# Exploring a nanobody interface on bacterioferritin

The surface this nanobody covers lies near the C-terminus of bacterioferritin, an iron-storage protein, where helices joined by a short loop display both charged and hydrophobic side chains. All structures and outcomes here are a model's predictions, and none has been measured in the laboratory.

Target sequence: MNKEIIIKHLNKSLTGELTSIRQYFLHSTILKDSGINKLAEKMKEELDEELEHANKLAERILLLKGIPNFQDTNEISKYDGKFTKDTIRKILEDNLKLEEEGLKDYREAISVAEKERDFVSVILLEELLKNEEEHYHWIEEQIALIELIGVENYLKTQM

Starting nanobody: EVQLVESGGGLVQPGGSLRLSCAASDYPLEYANTGWYRQAPGKGREFVAAIKRDGSTIYADSVKGRFTISRDNSKNTVYLQMNSLRAEDTAVYYCAAVVFLDPLSLYWGQGTQVTVSS

A model of the two together, with the target as the first chain:
Amino acid sequence: MNKEIIIKHLNKSLTGELTSIRQYFLHSTILKDSGINKLAEKMKEELDEELEHANKLAERILLLKGIPNFQDTNEISKYDGKFTKDTIRKILEDNLKLEEEGLKDYREAISVAEKERDFVSVILLEELLKNEEEHYHWIEEQIALIELIGVENYLKTQM
Amino acid sequence: EVQLVESGGGLVQPGGSLRLSCAASDYPLEYANTGWYRQAPGKGREFVAAIKRDGSTIYADSVKGRFTISRDNSKNTVYLQMNSLRAEDTAVYYCAAVVFLDPLSLYWGQGTQVTVSS
Repeated sequence: MNKEIIIKHLNKSLTGELTSIRQYFLHSTILKDSGINKLAEKMKEELDEELEHANKLAERILLLKGIPNFQDTNEISKYDGKFTKDTIRKILEDNLKLEEEGLKDYREAISVAEKERDFVSVILLEELLKNEEEHYHWIEEQIALIELIGVENYLKTQM
Repeated sequence: EVQLVESGGGLVQPGGSLRLSCAASDYPLEYANTGWYRQAPGKGREFVAAIKRDGSTIYADSVKGRFTISRDNSKNTVYLQMNSLRAEDTAVYYCAAVVFLDPLSLYWGQGTQVTVSS
């Protein structure tokens, strides 16, 4: 078992989760300030789940005698201070992109863990992948609803 | 390719009722978000009602309490029951569906005319 390559990919996913935590936190705060309370609450729930994922990844890295990387960060969604109907679409699209990148990273980590016969990491990563797919599909459904009913009517459902 | 065919439009007196149908081919509407829009002459297209894959419904304020959207999965058809019709409900009514394919796709029907007149 090559623990170093496994730890490298676990840390890549951990960096992704820490990035997601910051982005969902930002979006939850913006939405709540603007009175879009149901969507803000959902973003808070996503934040809490991403924190659980980060914890599980860090614990696994430590068990493998690696060092969890909390220093590296990726850029998050930028907010220009103007809340408009375009802001809602941008929030959802930026989160969808972030989830898509996380799914890609989890699938790659699973492939590496399988090659190295680290089946305990495979089980963990498959659990996390399933949860991230649920997040992705939920965001996709929100974007689909906006396409069908328009952003103004969508916002009414999210207050 | 998903095709949506509206039917059930016509001429009706104020206070009357009509039931519109949107039948789909080549895709089960059970797995789509489906809705109705309307467009009066010289005006933009206006949202009327939607039914999501999970069966929950959304209505524009102007029709809430008068219109009911429903879906019959066995007939692959979405209905709009329009009661207490008013002159301002006069429009071409369009069925629309968002289909969860890759990529996410929006389809429109050709429309059916509803005219509310004495």

Numbering is sequential along each chain, without an antibody scheme. Every change is made in the nanobody, and each trial is compared with the parent sequence, the best design up to that point. The model cannot confidently place the starting nanobody on the target, so its contacts are unknown.

## Trial 1: Thr34Val

Thr34, in CDR1, has no established contact. What happens when Thr34Val swaps its hydroxyl for a methyl group?

Result: The variant underperforms in silico and is dropped. Its placement stays uncertain, so no contact explains the loss.

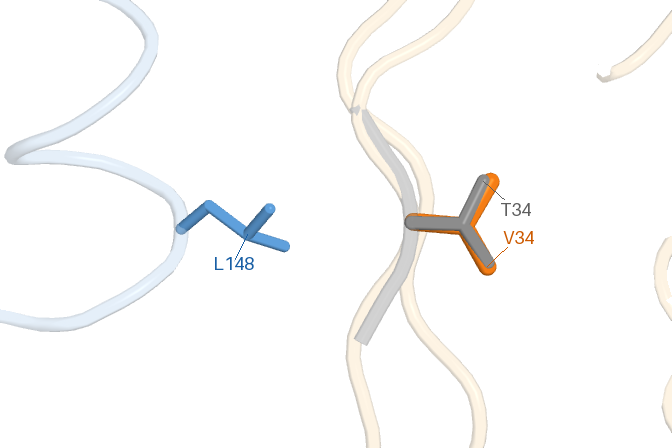
Thr34Val beside the target's Leu148, with the old side chain gray, the new one orange and target residues blue. Each close-up shows one of several predicted models, with close polar atoms joined by dashes; some don't hold up in repeat predictions, and the text doesn't count them.

## Trial 2: Thr34Ile, Phe100Leu, Leu104Thr

Thr34Ile enlarges a CDR1 side chain, while in CDR3 Phe100Leu removes a ring and Leu104Thr adds polarity. With no known contacts to go on, how does this mix fare?

Result: It is less likely to bind, by the model. The pose remains unresolved, and no single change can be blamed.

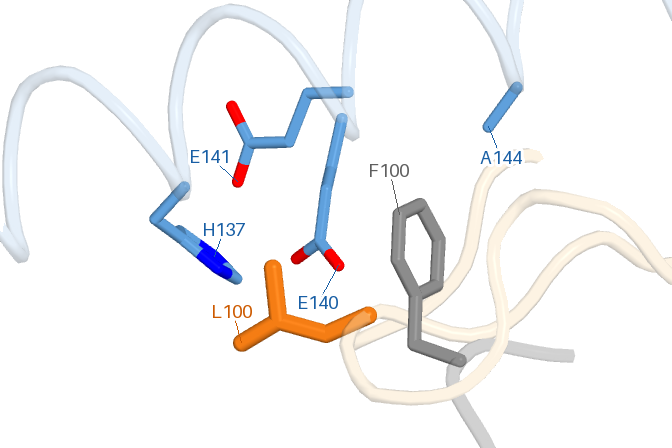
Phe100Leu with the target's His137, Glu140, Glu141 and Ala144.

## Trial 3: Arg53Lys, Ile58Val

In CDR2, Arg53Lys keeps a positive charge and Ile58Val trims one carbon, both at residues without known partners. Do such conservative changes matter?

Result: They are predicted to diminish binding, and the parent sequence stays. No reliable interface emerges to show why.

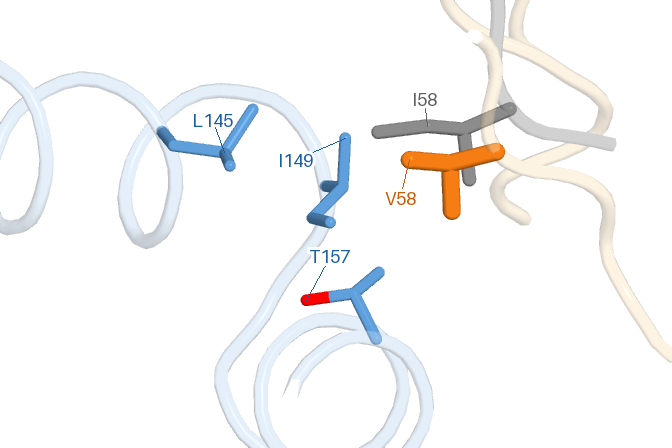
Ile58Val with the target's Leu145, Ile149 and Thr157.

## Trial 4: Asn33Asp, Arg53Tyr, Leu106Ser

Asn33Asp adds an acid to CDR1, Arg53Tyr removes a base from CDR2, and Leu106Ser shrinks a CDR3 side chain. Their contacts are unknown, so what might a more negative binder do?

Result: This one underperforms in silico, still without a settled pose. Repulsion from the target's glutamates is one possible cause.

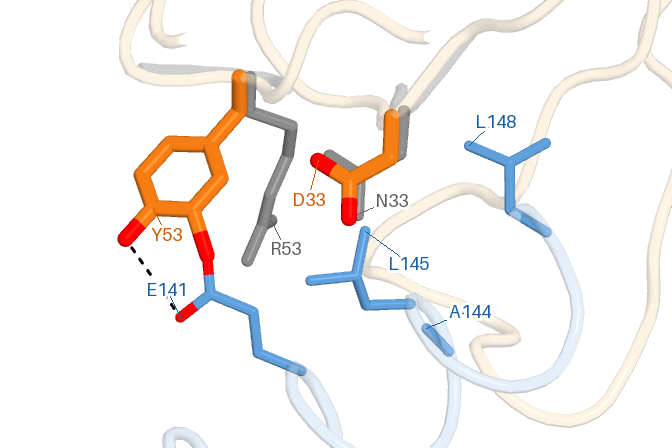
Asn33Asp and Arg53Tyr with the target's Glu141, Ala144, Leu145 and Leu148.

## Trial 5: Arg53Glu, Ala96Leu

Arg53Glu reverses a CDR2 charge, and Ala96Leu adds bulk at the base of CDR3. Neither original residue has a known partner. Which way does the prediction move?

Result: Binding becomes less likely, by the model. Placement is still unreliable, leaving charge and crowding as untested explanations.

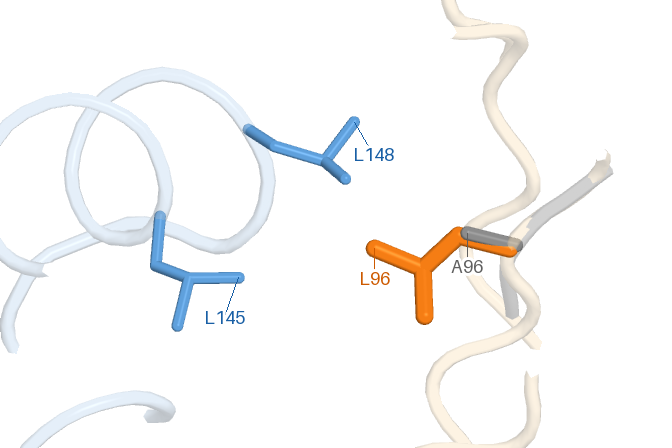
Ala96Leu with the target's Leu145 and Leu148, the old binder overlaid on the new pose.

## Trial 6: Ala96Ser, Phe100Met, Leu106Met

Ala96Ser adds a hydroxyl, while Phe100Met and Leu106Met introduce flexible hydrophobic chains. How do these CDR3 positions, their contacts still undefined, respond?

Result: The set is predicted to diminish binding and is discarded. The model offers no dependable contacts to interpret.

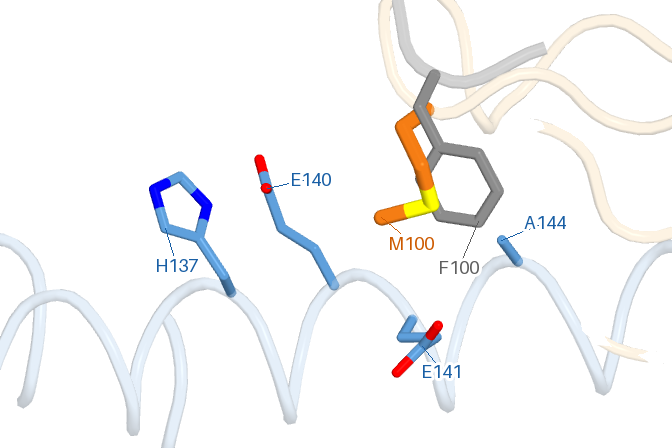
Phe100Met with the target's His137, Glu140, Glu141 and Ala144.

## Trial 7: Phe100Arg, Leu104Ala

Phe100Arg and Leu104Ala replace hydrophobic CDR3 residues of unknown role. Can a positive charge stand in for their bulk?

Result: The pair underperforms in silico. Lost hydrophobic surface may matter, though the unsettled pose cannot confirm it.

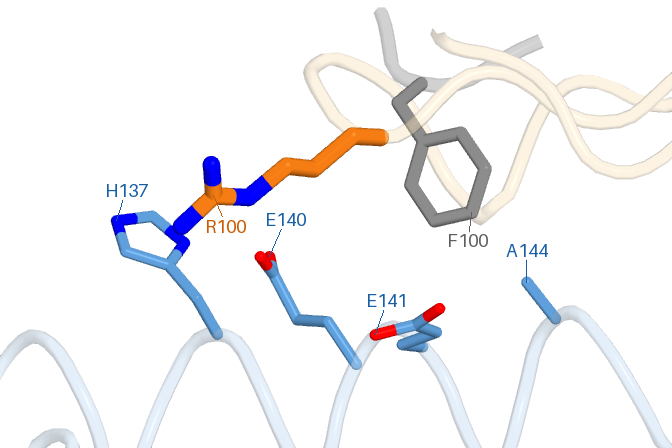
Phe100Arg with the target's His137, Glu140, Glu141 and Ala144.

## Trial 8: Ala50Ile, Arg53Lys, Leu104Trp

Ala50Ile and Arg53Lys alter CDR2, and Leu104Trp puts a large ring in CDR3, all at sites without assigned contacts. What does the extra bulk do?

Result: Predicted binding is about the same, and the parent sequence is retained. The pose stays uncertain, and opposing effects could be cancelling.

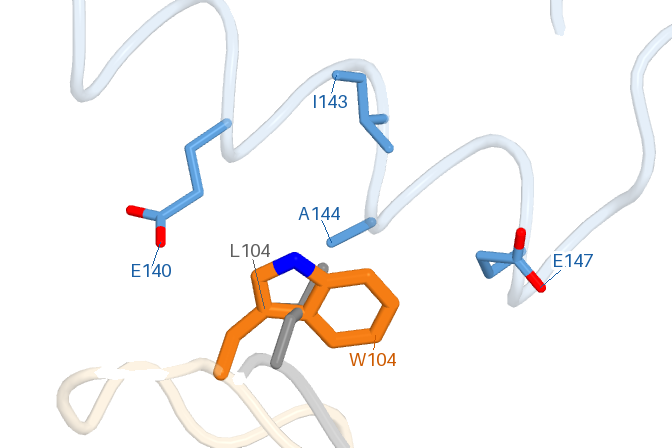
Leu104Trp with the target's Glu140, Ile143, Ala144 and Glu147.

## Trial 9: Gly35Ala, Ile58Thr

Gly35Ala adds a methyl group in CDR1, and Ile58Thr makes a CDR2 site polar. With neither residue's contacts known, what would you expect?

Result: By the model, the variant is less likely to bind. It has no trustworthy placement that could reveal the cause.

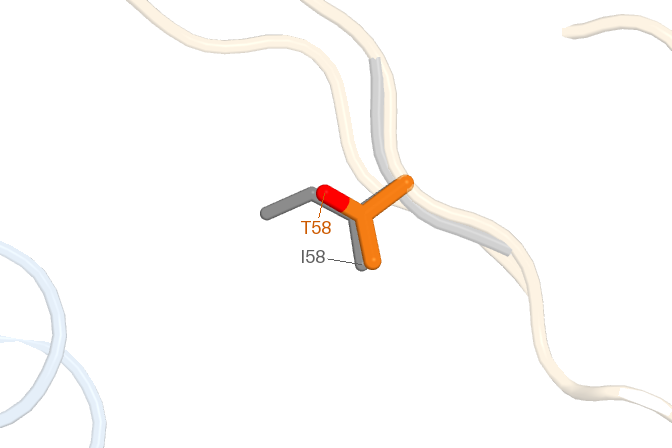
Ile58Thr, with the old binder overlaid on the new pose and no target residue near enough to draw.

## Trial 10: Glu30Ser, Asp102Glu

Glu30Ser removes an acid from CDR1, and Asp102Glu lengthens one in CDR3. Neither has a known partner beforehand. How does this pair compare?

Result: It outperforms the parent sequence in silico and replaces it, now with a defined pose. Ser30 makes no consistent contact, and Glu102 sits near the like-charged Glu140 of the target, so direct contacts do not explain the gain. A lower net negative charge may help, but neither change is tested alone.

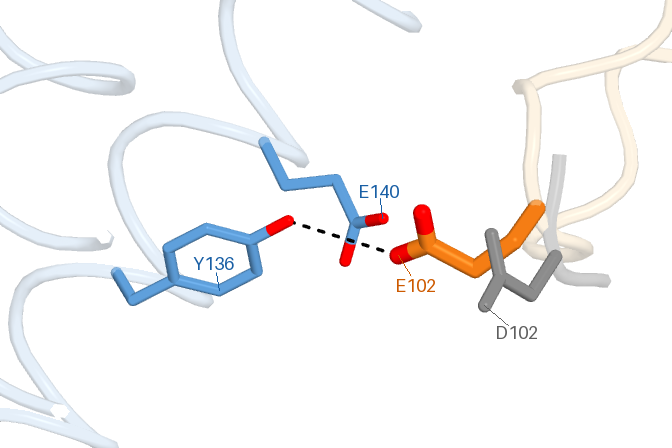
Asp102Glu with the target's Tyr136 and Glu140.

## Trial 11: Thr34Phe, Phe100Ile

The binder's Thr34 grazes the target's Leu148, and its Phe100 rests against the target's Glu140, Glu141 and Ala144. What follows when Thr34Phe adds a ring and Phe100Ile removes one?

Result: Together they are predicted to diminish binding sharply, and the pose dissolves. Isoleucine may cover the helix less well than a flat ring, or Phe34 may strain the nanobody's fold.

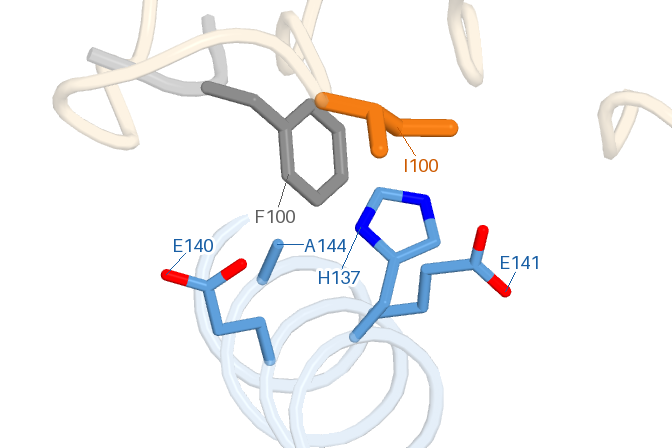
Phe100Ile with the target's His137, Glu140, Glu141 and Ala144.

## Trial 12: Ala97Phe, Val98Ser, Leu104Phe

In CDR3, Ala97 brushes the target's Leu148, Val98 lies against its Ala144, Glu147 and Leu148, and Leu104 meets its Ile143 and Ala144. How does this patch take Ala97Phe, Val98Ser and Leu104Phe?

Result: The variant underperforms in silico and can no longer be placed reliably. Serine plausibly weakens a hydrophobic contact, though the added rings could also crowd the loop.

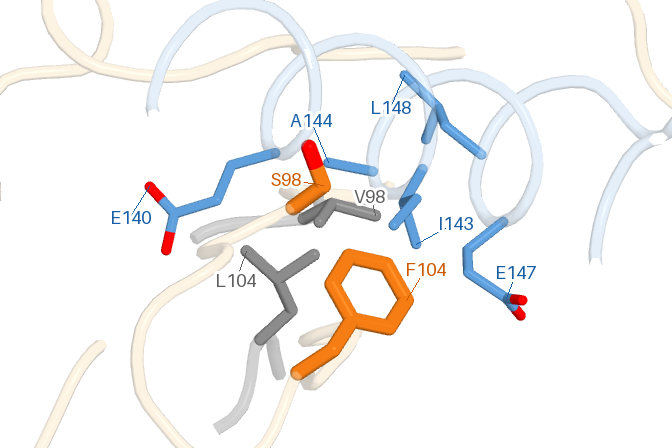
Leu104Phe and Val98Ser with the target's Glu140, Ile143, Ala144, Glu147 and Leu148.

## Trial 13: Ser56Ala, Ser105Lys

Neither Ser56 in CDR2 nor Ser105 in CDR3 touches the target consistently. Do Ser56Ala and Ser105Lys make any difference?

Result: The design is more likely to bind, by the model, and both changes carry forward. Neither new residue gains a lasting contact, so any explanation is indirect, perhaps loop shape or added positive charge near an acidic surface.

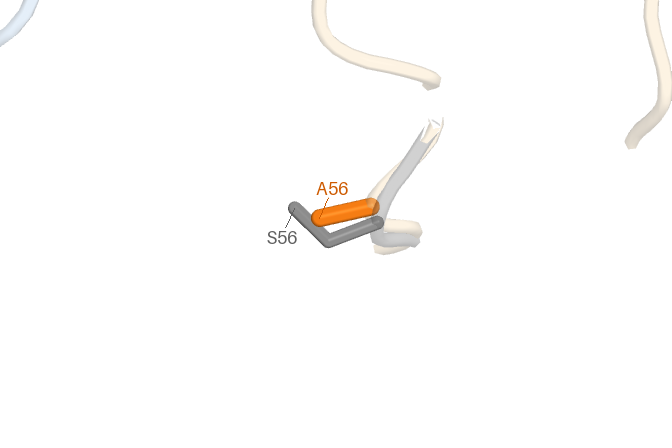
Ser56Ala, with no target residue close enough to draw.

## Trial 14: Asn33Leu

Asn33 in CDR1 only skims the target's Glu141, Ala144, Leu145 and Leu148. What does Asn33Leu, similar in size but nonpolar, do here?

Result: This lone change is predicted to boost binding and joins the parent sequence. Leu33 settles against the target's Glu141, Ala144 and Leu145, while the binder's Leu104 loses the target's Ile143. Leucine probably suits this largely nonpolar patch because it can be buried without stranding an amide's hydrogen-bonding groups.

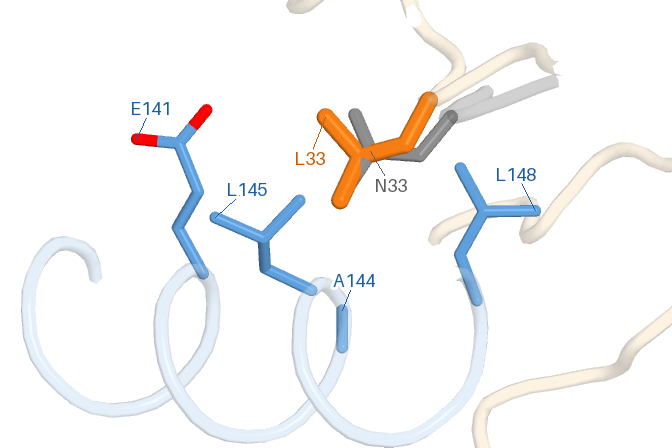
Asn33Leu with the target's Glu141, Ala144, Leu145 and Leu148.

## Trial 15: Gly35Glu, Ala50Leu

The binder's Gly35 lightly touches the target's Leu148, and its Ala50 grazes Leu148 and Ile149. What comes of enlarging both with Gly35Glu and Ala50Leu?

Result: The variant underperforms in silico by a wide margin and loses its defined pose. Space may be tight here, and burying an acid beside the target's leucine would probably be costly.

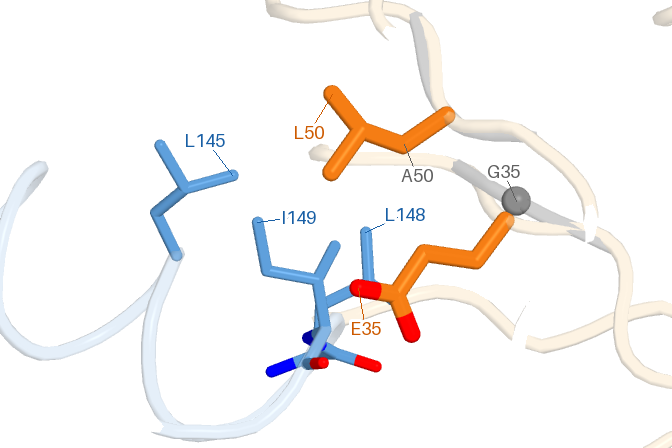
Ala50Leu and Gly35Glu with the target's Leu145, Leu148 and Ile149, the variant overlaid on the earlier design's pose.

## Trial 16: Val99Leu, Glu102Asp, Leu104Pro

In CDR3, Val99 and Glu102 have no regular partners, while Leu104 leans on the target's Glu140 and Ala144. How does the loop respond to Val99Leu, Glu102Asp and Leu104Pro?

Result: The trio outperforms the parent sequence in silico and is kept, restoring the original Asp102. Leu99 and Asp102 make no regular contact, Pro104 retains only the target's Glu140, and Val98 loses the target's Glu147. Contacts do not explain the gain; proline may stiffen the loop usefully, but its effect is not isolated.

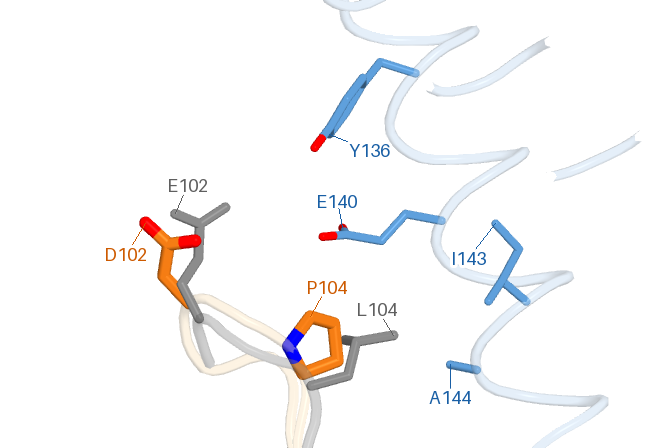
Leu104Pro and Glu102Asp with the target's Tyr136, Glu140, Ile143 and Ala144.

## Trial 17: Gly35Asn, Leu106Tyr

The binder's Gly35 just reaches the target's Leu148, and its Leu106 brushes Glu147 and Leu148. What do Gly35Asn and Leu106Tyr bring with their hydrogen-bonding groups?

Result: Binding is far less likely, by the model. Asn35 presses against the target's Leu148 and hydrogen-bonds to its backbone, and Tyr106 meets the target's Glu147. However, the binder's Tyr37 loses its own hydrogen bond to the Leu148 backbone, and Lys52 leaves the target's Leu145. The new contacts seem to displace more useful ones.

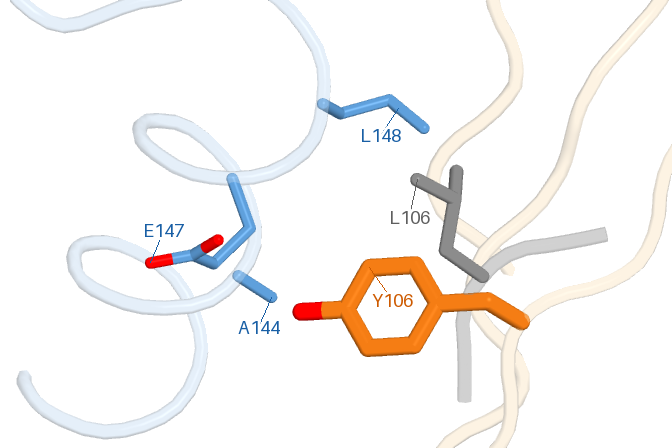
Leu106Tyr with the target's Ala144, Glu147 and Leu148.

## Trial 18: Lys52Arg, Pro104Ile

Lys52 in CDR2 lies along the target's Leu145, and Pro104 in CDR3 touches its Glu140. What is the effect of Lys52Arg with Pro104Ile?

Result: The pair is predicted to diminish binding and is set aside. Arg52 keeps the target's Leu145 and adds a salt bridge to its Glu141, while Ile104 reaches its Glu140 and Ala144. These added contacts do not account for the decline, which might reflect the loss of proline's rigidity.

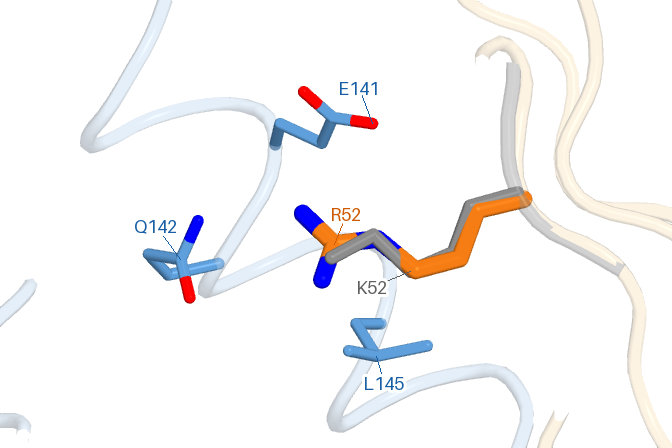
Lys52Arg with the target's Glu141, Gln142 and Leu145.

## The best design

The design from trial 16 is the best overall, carrying Glu30Ser, Asn33Leu, Ser56Ala, Val99Leu, Leu104Pro and Ser105Lys. It far outperforms the starting nanobody in silico, and its interface is predicted with confidence.

Final nanobody: EVQLVESGGGLVQPGGSLRLSCAASDYPLSYALTGWYRQAPGKGREFVAAIKRDGATIYADSVKGRFTISRDNSKNTVYLQMNSLRAEDTAVYYCAAVLFLDPPKLYWGQGTQVTVSS

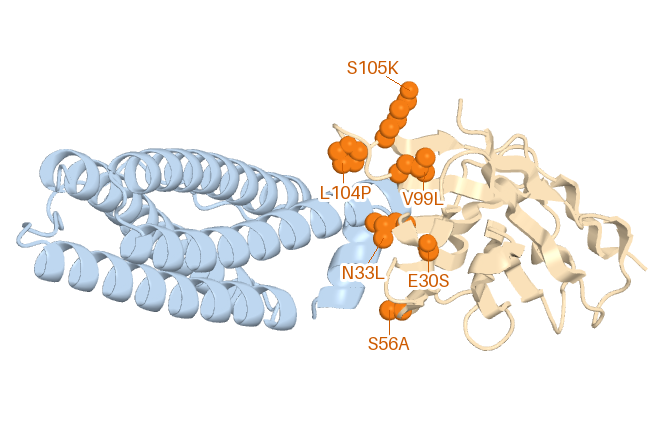
The final complex, with the target pale blue, the binder pale orange and side chains that differ from the start as orange spheres.

## What this target wants from a binder

The predictions favor hydrophobic cover over the target's Ala144, Leu145, Leu148 and Ile149, supplied by the binder's Leu33, Val98, Ile58 and Phe47 and the aliphatic stem of Lys52. Leucine at 33 is the only gain traced to a single change. The binder's Phe100 spans the target's Glu140, Glu141 and Ala144, with Pro104 beside Glu140. Every variant lacking that ring underperforms in silico, though each carries other changes.

Complementary polar groups complete the modelled interface. The binder's Arg53 forms a salt bridge with the target's Glu141, Asp61 pairs with the target's Lys156, and Tyr37 hydrogen-bonds to the backbone of the target's Leu148.

The predictions also favor keeping the binder's Thr34 and Gly35, and they caution against polar replacements at 58 and 98, although of these sites only 34 is tested alone. Extra contacts are no assurance of better predicted binding, especially when they displace existing ones.